# Mutating a nanobody against a PBSX family terminase subunit

This site asks a binder to cover nonpolar side chains that lie among charged ones. Burying the former is generally favorable, but charges stripped of water need polar partners. The target is a PBSX family phage terminase large subunit from Bacillota, possibly a single domain of it, and the binder is a 126-residue nanobody. All structures and binding changes come from a computational model that assesses predicted interfaces; none is measured.

Target sequence: MFDNIRLEEITKEQIFRFDNIRQGNDWGYAADPAAWARLYYDKTRRCVYLFGEIYSTGLSNRRLCEEVRKRRWEHPASTADSAEPKSIDECQSYGVPMRAAVKGPGSIETGIKFLQDLEAIIIDPRRCPNAAREFATYELERDQHGNFKSKYPDKNNHMIDAVRYAIESDIPRNSGWAISHDIKF

Starting nanobody: QVQLVESGGGLVQAGDSLRLSCAASGRTGRNDLIGWFRQALGKEREFVAVILASGRLIYYTDSVKGRFTISRDNAKNTVYLQMNSLKPEDTAVYYCARYSINAPDWLEPPESEGYWGQGTQVTVSS

Here is the predicted structure of the unmutated complex.
Amino acid sequence: MFDNIRLEEITKEQIFRFDNIRQGNDWGYAADPAAWARLYYDKTRRCVYLFGEIYSTGLSNRRLCEEVRKRRWEHPASTADSAEPKSIDECQSYGVPMRAAVKGPGSIETGIKFLQDLEAIIIDPRRCPNAAREFATYELERDQHGNFKSKYPDKNNHMIDAVRYAIESDIPRNSGWAISHDIKF
Amino acid sequence: QVQLVESGGGLVQAGDSLRLSCAASGRTGRNDLIGWFRQALGKEREFVAVILASGRLIYYTDSVKGRFTISRDNAKNTVYLQMNSLKPEDTAVYYCARYSINAPDWLEPPESEGYWGQGTQVTVSS
């Protein structure tokens, strides 16, 4: 689904110069991994630079927040999947600032289309191997007739969702059309 | 039943070019990686370059970036490594491998879950 992936080393010197870092995270449940994305969005060049990843199954919220604090990634506050409001409260109590993502009809489609329309999604594959895999392999499911379904899969998408949350404030809103009507755009 | 055959190795001088080929039998899945690894005498096998079968990912080790180009011909089920500006340090047996991007360390040589060719010698004299 993403034709604009580029794998590149993102050096410490580049990261030092990033002046508008964004973070997002998706919660792990059962066999699904917790996913945390740390990135720079270059609005002028329309590029995402993904250089930080936490990706692990079986992490409690305490352990996830310990990993964030070990890396000193408390700031900027992460935009978190809003399906777990108690988890947001819990992580904030551990000193990890967070805000809830704004969800609505069509937000997944709008976010994915925004990412597809970027000039590049630049991923450091040594820092972010799971994001590199997810973005490269994500594909719409097929129905029993071989046609692509309109529903976006809910698997192998944890880093993709974390990235969507991290940049949700930059995704243009079309007076509720994309949110209210799904896939109309 | 998957077989990989490398070809194109040889003895060349520093600054020369070579093109290695990795021909595969059998089907290659969309999420399969085809990677080039090399092993110099007395050293461990190391990553050189990789391409995802879909063509969506390409990555190189730092020491070959800008000199080597990996590419794929889907019609021939063949992956190429174009090696330009060769250096004596590039002397090694070059192996192609097919393995899954789902492997945890997919930039490292696969140990038990990949298919390997028999290798082709590249020797670069000064």

Numbering is sequential along each chain and follows no antibody scheme. Initially, the binder's CDR1 meets target T137 and E139, CDR2 meets D3, L7, P125 and A136, and CDR3 meets P125, R126, P129, A132 and R133. Each mutant is built from, and compared with, the best design so far, called the current lead.

## E to D at position 108

Binder E108, in CDR3, only grazes target R126. The mutant is a better predicted binder and becomes the current lead. D108 makes no stable contact in this model, but binder R56 gains a salt bridge to target E139, so the benefit may be indirect.

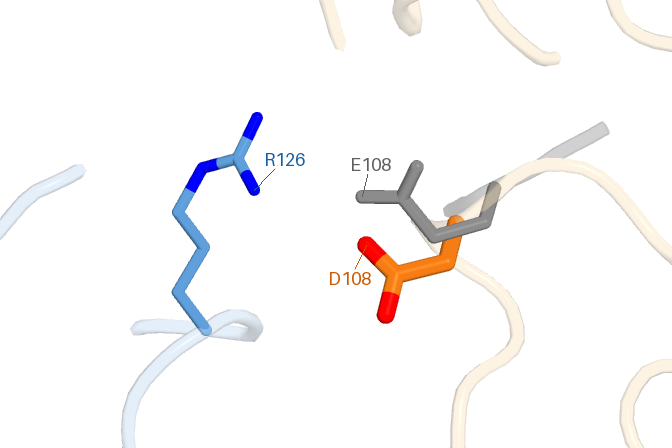
E to D at position 108 near target R126, with the old side chain gray, the new one orange and target residues blue. Here and below, any dashes link polar atoms that lie close in one sampled model; a bond that most other predictions lack is treated as absent in the text.

## R to H at position 56

Binder R56, in CDR2, forms salt bridges with target D3 and E139. Histidine underperforms in silico. It holds neither partner, probably because it is shorter and mostly uncharged, and binder W106 trades side-chain contact with target P129 for L7.

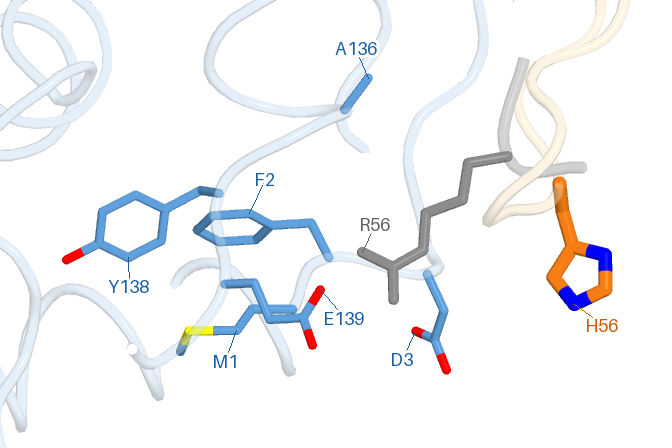
R to H at position 56, with target residues including D3 and E139.

## S to G at position 112

Binder S112, in CDR3, has no lasting contact with the target. The mutation is predicted to be harmless but is not adopted. Glycine also makes no contact, consistent with a position outside the interface.

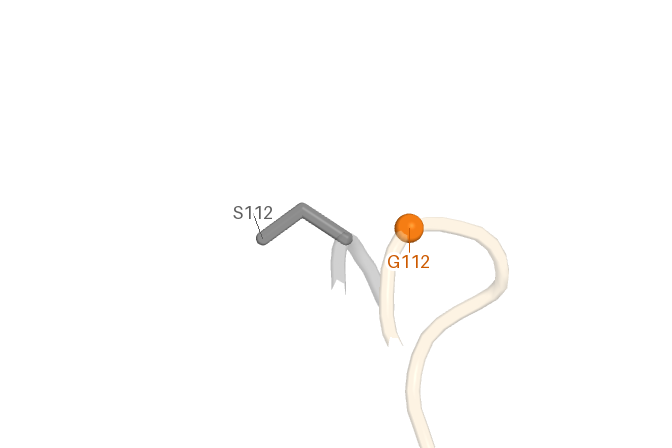
S to G at position 112, with no target residue close enough to draw.

## Y to G at position 59

Binder Y59, in CDR2, rests against target L7, E8 and P125. The mutant ranks about level with the current lead, which stays. Glycine just brushes L7, and the binder loses the contact of N31 with target T137 and the bridge from R56 to target D3. Other changes may compensate: binder I58 forms a backbone hydrogen bond with target L7, binder K65 pairs with target E8, and binder D62 no longer crowds the like-charged target E9.

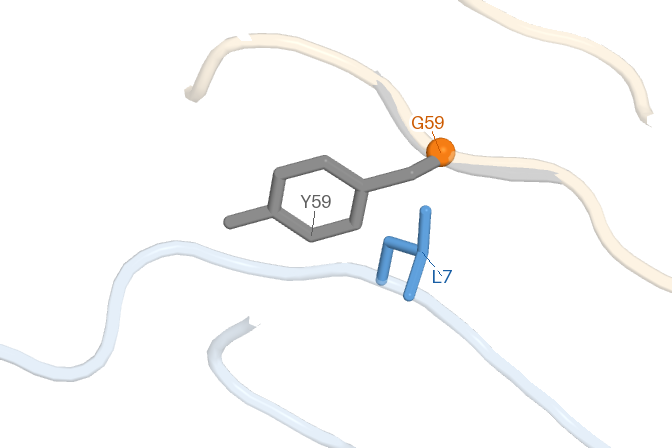
Y to G at position 59 near target L7, with the old binder laid onto the new pose.

## I to L at position 101

Binder I101, in CDR3, lies against R133 on a target helix. Leucine gives a poorer predicted binder. It still touches R133, but binder R56 loses its bridge to target E139. Moving the side-chain branch may subtly alter how the binder sits.

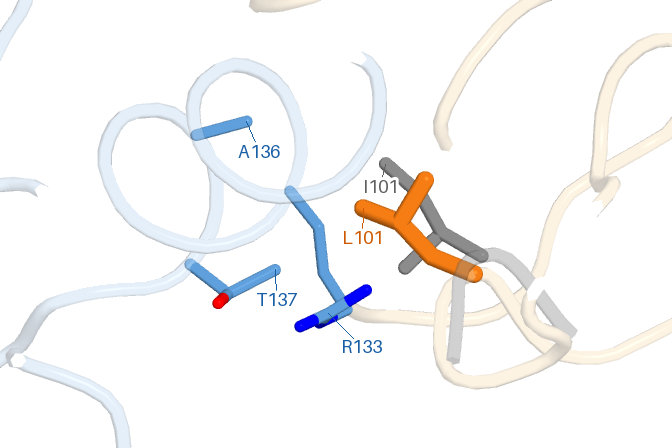
I to L at position 101, with target R133, A136 and T137.

## N to G at position 102

Binder N102, in CDR3, is only marginally in contact with target R133. Predicted binding is essentially unchanged, and the current lead stands. Glycine keeps the faint contact, suggesting that the amide contributes little.

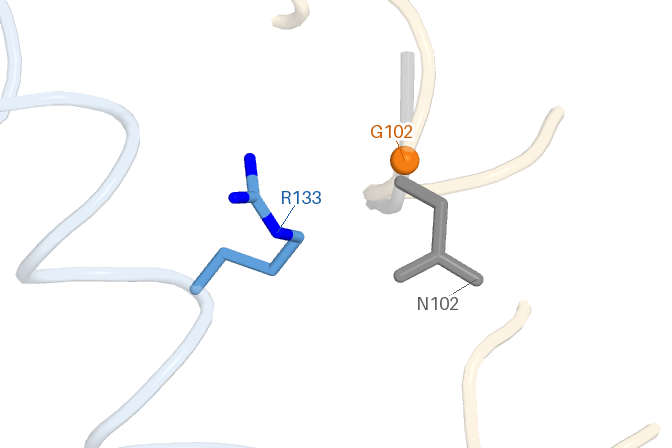
N to G at position 102, with target R133.

## R to W at position 56

Binder R56 pairs with the carboxylates of target D3 and E139. The mutant ranks far lower, and the model cannot place it reliably. A bulky, neutral indole presumably leaves both acids without a countercharge.

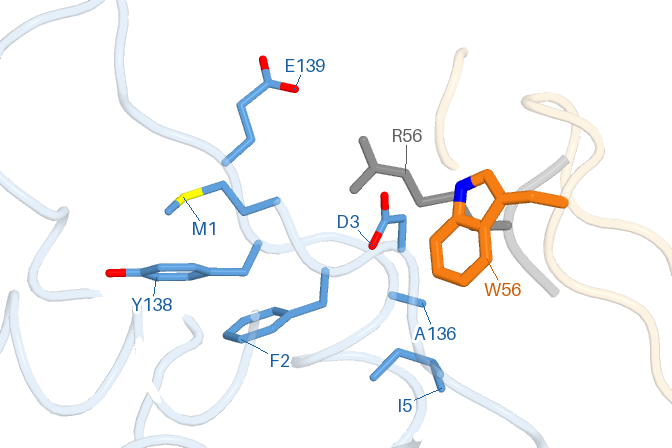
R to W at position 56, with target residues including F2, D3 and E139.

## R to Y at position 56

The same arginine, bridging target D3 and E139, becomes tyrosine. This is predicted to be very harmful, and no dependable pose emerges. With all three replacements failing, the position appears to favor a long, positively charged side chain.

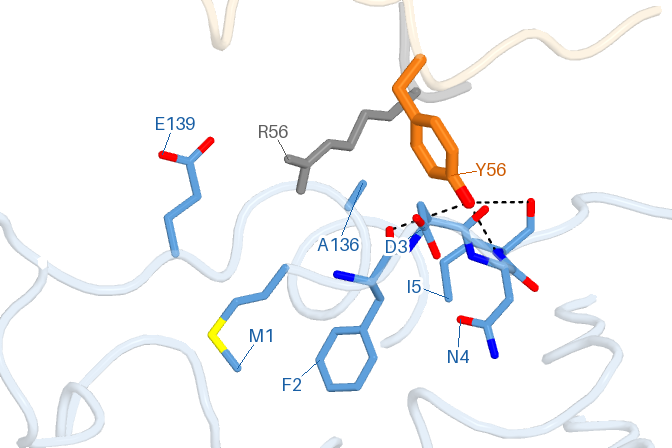
R to Y at position 56, with target residues including D3, A136 and E139.

## N to P at position 31, Y to R at position 59 and N to G at position 102

Binder N31, in CDR1, touches target T137; Y59 covers target L7, E8 and P125; and N102 grazes target R133. The mutant is a much poorer predicted binder, with an uncertain pose. Because G102 is tolerated alone, suspicion falls on the backbone restriction of P31 or the charge of R59, but their effects cannot be separated.

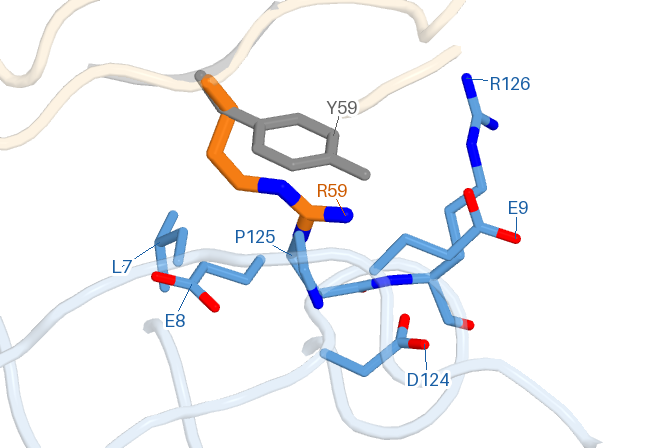
Y to R at position 59, laid onto the earlier design's pose, with target residues including L7, E8, P125 and R126.

## N to D at position 102

Binder N102 sits at the fringe of target R133. Aspartate outperforms it in silico and is carried forward. The contact remains faint, so the likely benefit is electrostatic attraction to the arginine, without a defined salt bridge.

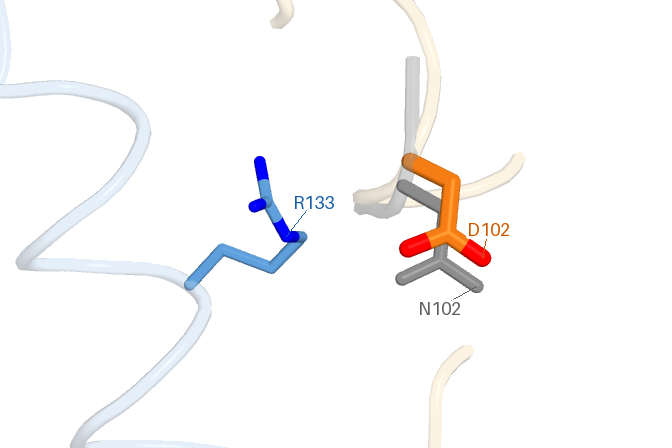
N to D at position 102, with target R133.

## L to A at position 57, L to Q at position 107 and D to E at position 108

Binder L57, in CDR2, contacts target L7 and A136, while L107, in CDR3, contacts target P125 and R126. In the current lead, binder D108 forms a salt bridge with R126. This combination ranks far lower. A57 retains only L7, Q107 shifts to target P129, and E108 keeps the bridge. Binder R56 loses target D3, although R30 and I101 gain packing with target E139 and T137, respectively. Reduced nonpolar coverage is a plausible cause, but no single mutation can be blamed.

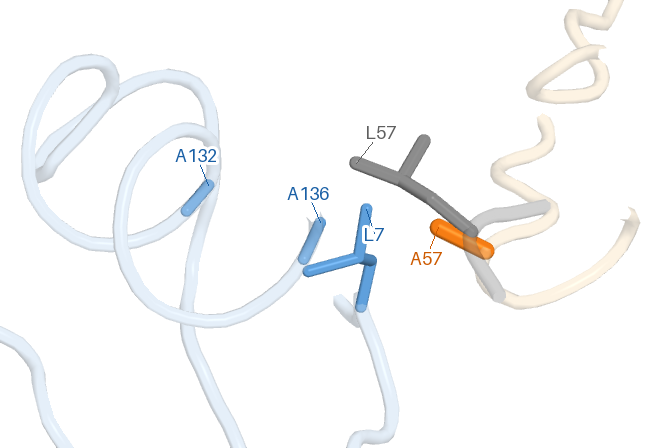
L to A at position 57, with target L7, A132 and A136.

## L to W at position 57, D to Y at position 102 and D to Q at position 108

Binder L57 covers target L7 and A136, D102 skims target R133, and D108 pairs with target R126. The mutant underperforms in silico. W57 extends to target I5, A132 and F135, and Y102 lies against R133 and hydrogen-bonds to target T137. However, Q108 cannot keep the salt bridge, binder R56 loses both of its own, and binder L52 leaves target A136. The added packing apparently fails to offset the lost charge pairs.

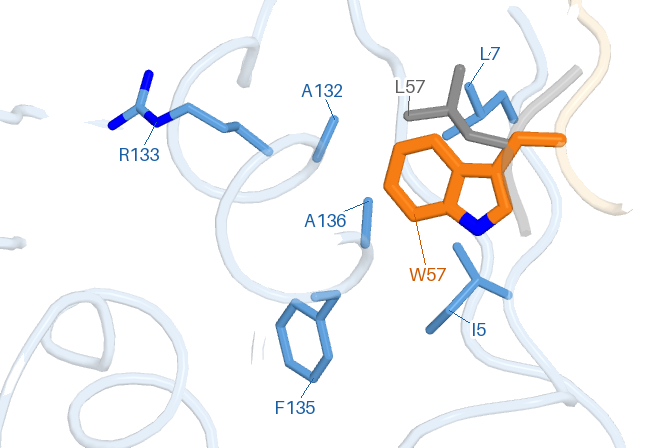
L to W at position 57, with target residues including I5, L7, F135 and A136.

## L to K at position 107

Binder L107 nestles against target P125 and R126. Lysine is predicted to be very harmful, leaving no trustworthy pose. It probably covers the proline poorly while bringing positive charge close to the arginine.

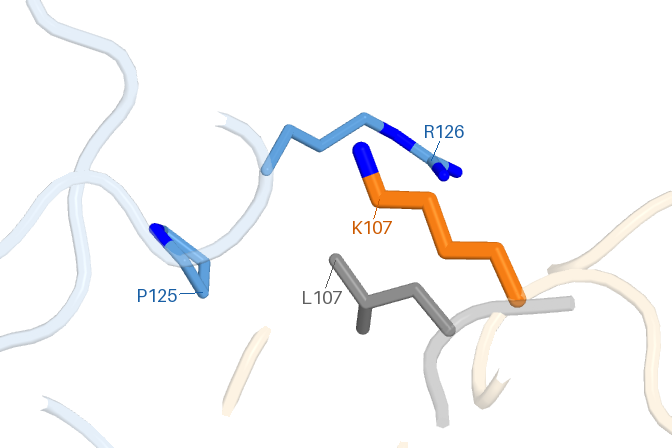
L to K at position 107, laid onto the earlier design's pose, with target P125 and R126.

## L to V at position 107

The leucine touching target P125 and R126 is shortened. The mutant ranks lower. Valine keeps both partners but may cover them less fully, and binder L52 loses contact with target A136.

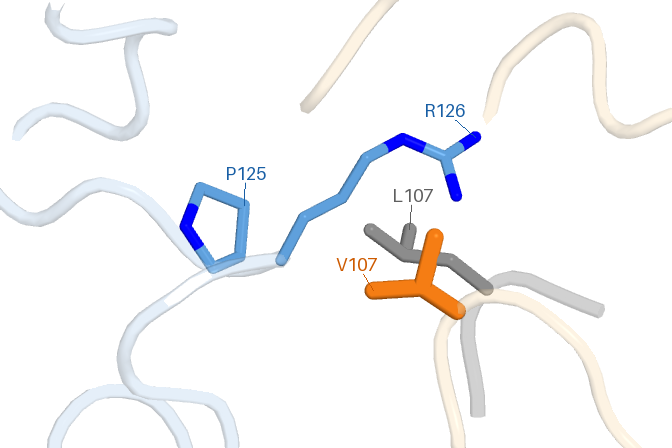
L to V at position 107, with target P125 and R126.

## A to L at position 103

Binder A103, in CDR3, makes no persistent target contact. The mutation is predicted to be helpful and enters the current lead. Leucine makes none either, and binder L52 loses target A136, so the contacts do not explain the gain.

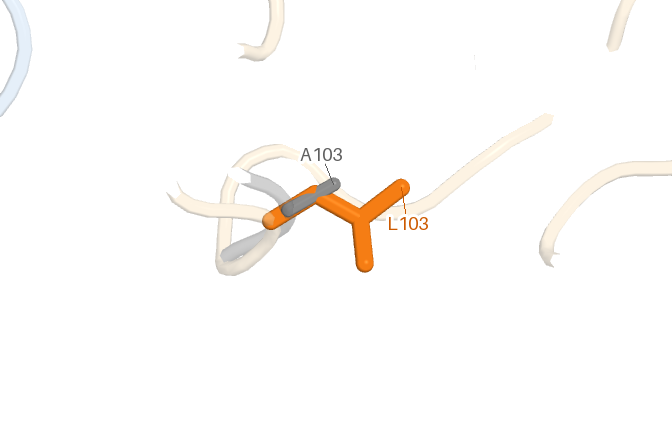
A to L at position 103, with no target residue close enough to draw.

## L to R at position 57

Binder L57 sits between target L7 and A136. Arginine yields a much poorer predicted binder that cannot be positioned with confidence. Burying a charge in this nonpolar patch is probably costly.

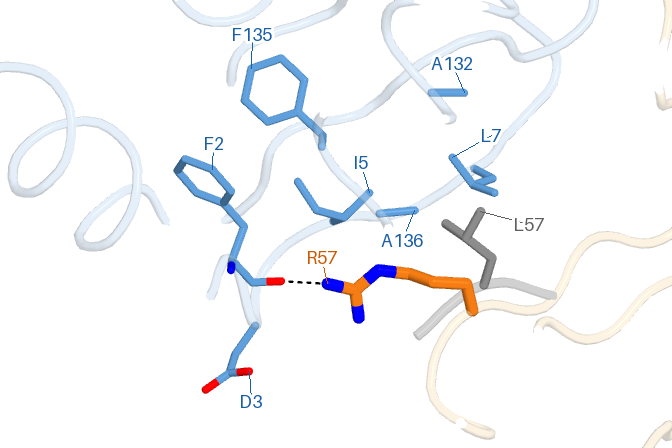
L to R at position 57, with target residues including L7, F135 and A136.

## I to T at position 34, S to T at position 54 and D to N at position 105

Binder I34 (CDR1), S54 (CDR2) and D105 (CDR3) all lack stable target contacts. The mutant ranks higher and becomes the current lead. The replacements also lack such contacts, so the gain is unexplained and cannot be assigned to any one of them.

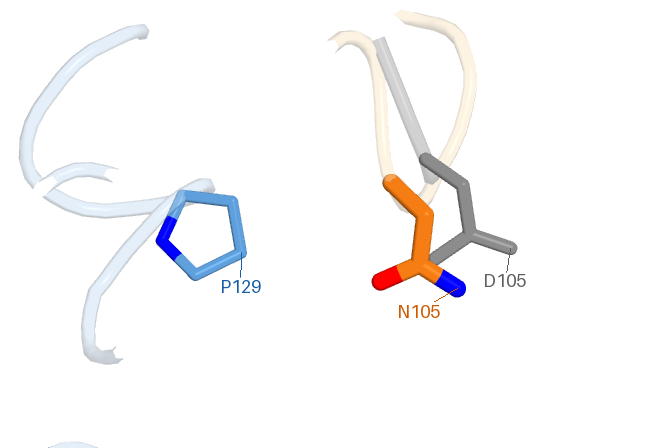
D to N at position 105, with target P129.

## L to Y at position 107

Binder L107 contacts target P125 and R126. The mutant underperforms badly in silico. Tyrosine also reaches target P129, but binder D108 loses its bridge to R126 and binder Y59 loses target E8. The ring may be too large, and leucine appears to offer the best combination of size and nonpolar character among the residues tried.

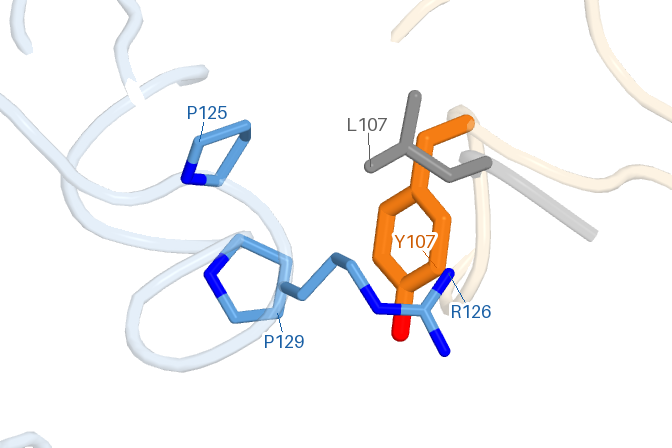
L to Y at position 107, with target P125, R126 and P129.

## The resulting design

The best design carries T34, T54, D102, L103, N105 and D108. It ranks far higher than the start, and its predicted interface is confident.

Final nanobody: QVQLVESGGGLVQAGDSLRLSCAASGRTGRNDLTGWFRQALGKEREFVAVILATGRLIYYTDSVKGRFTISRDNAKNTVYLQMNSLKPEDTAVYYCARYSIDLPNWLDPPESEGYWGQGTQVTVSS

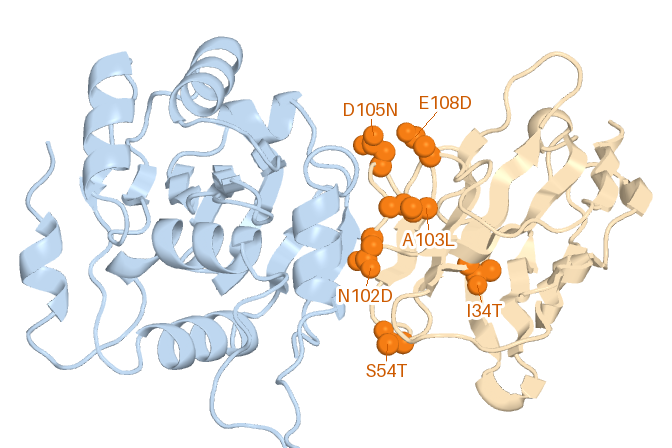
The final complex, with the target pale blue, the binder pale orange and side chains that differ from the start as orange spheres.

## What this target wants

The predictions favor charge pairing around a closely fitted nonpolar center. Binder R56 serves target D3 and E139, with binder R30 also bridging to E139, while aspartates at binder positions 102 and 108 suit target R133 and R126. Leucine is favored at position 57, against target L7 and A136, and at position 107, against P125 and R126. Isoleucine is preferred to leucine at position 101, beside target R133 and T137. Binder W106 covers target P125, P129 and A132 and hydrogen-bonds to the P129 backbone, although its importance is untested. Binder positions 59 and 112 tolerate glycine.

The predictions disfavor aromatic replacements for R56, positive charge at position 57 or 107, a smaller or bulkier residue at position 107, and extra packing that comes at the expense of salt bridges.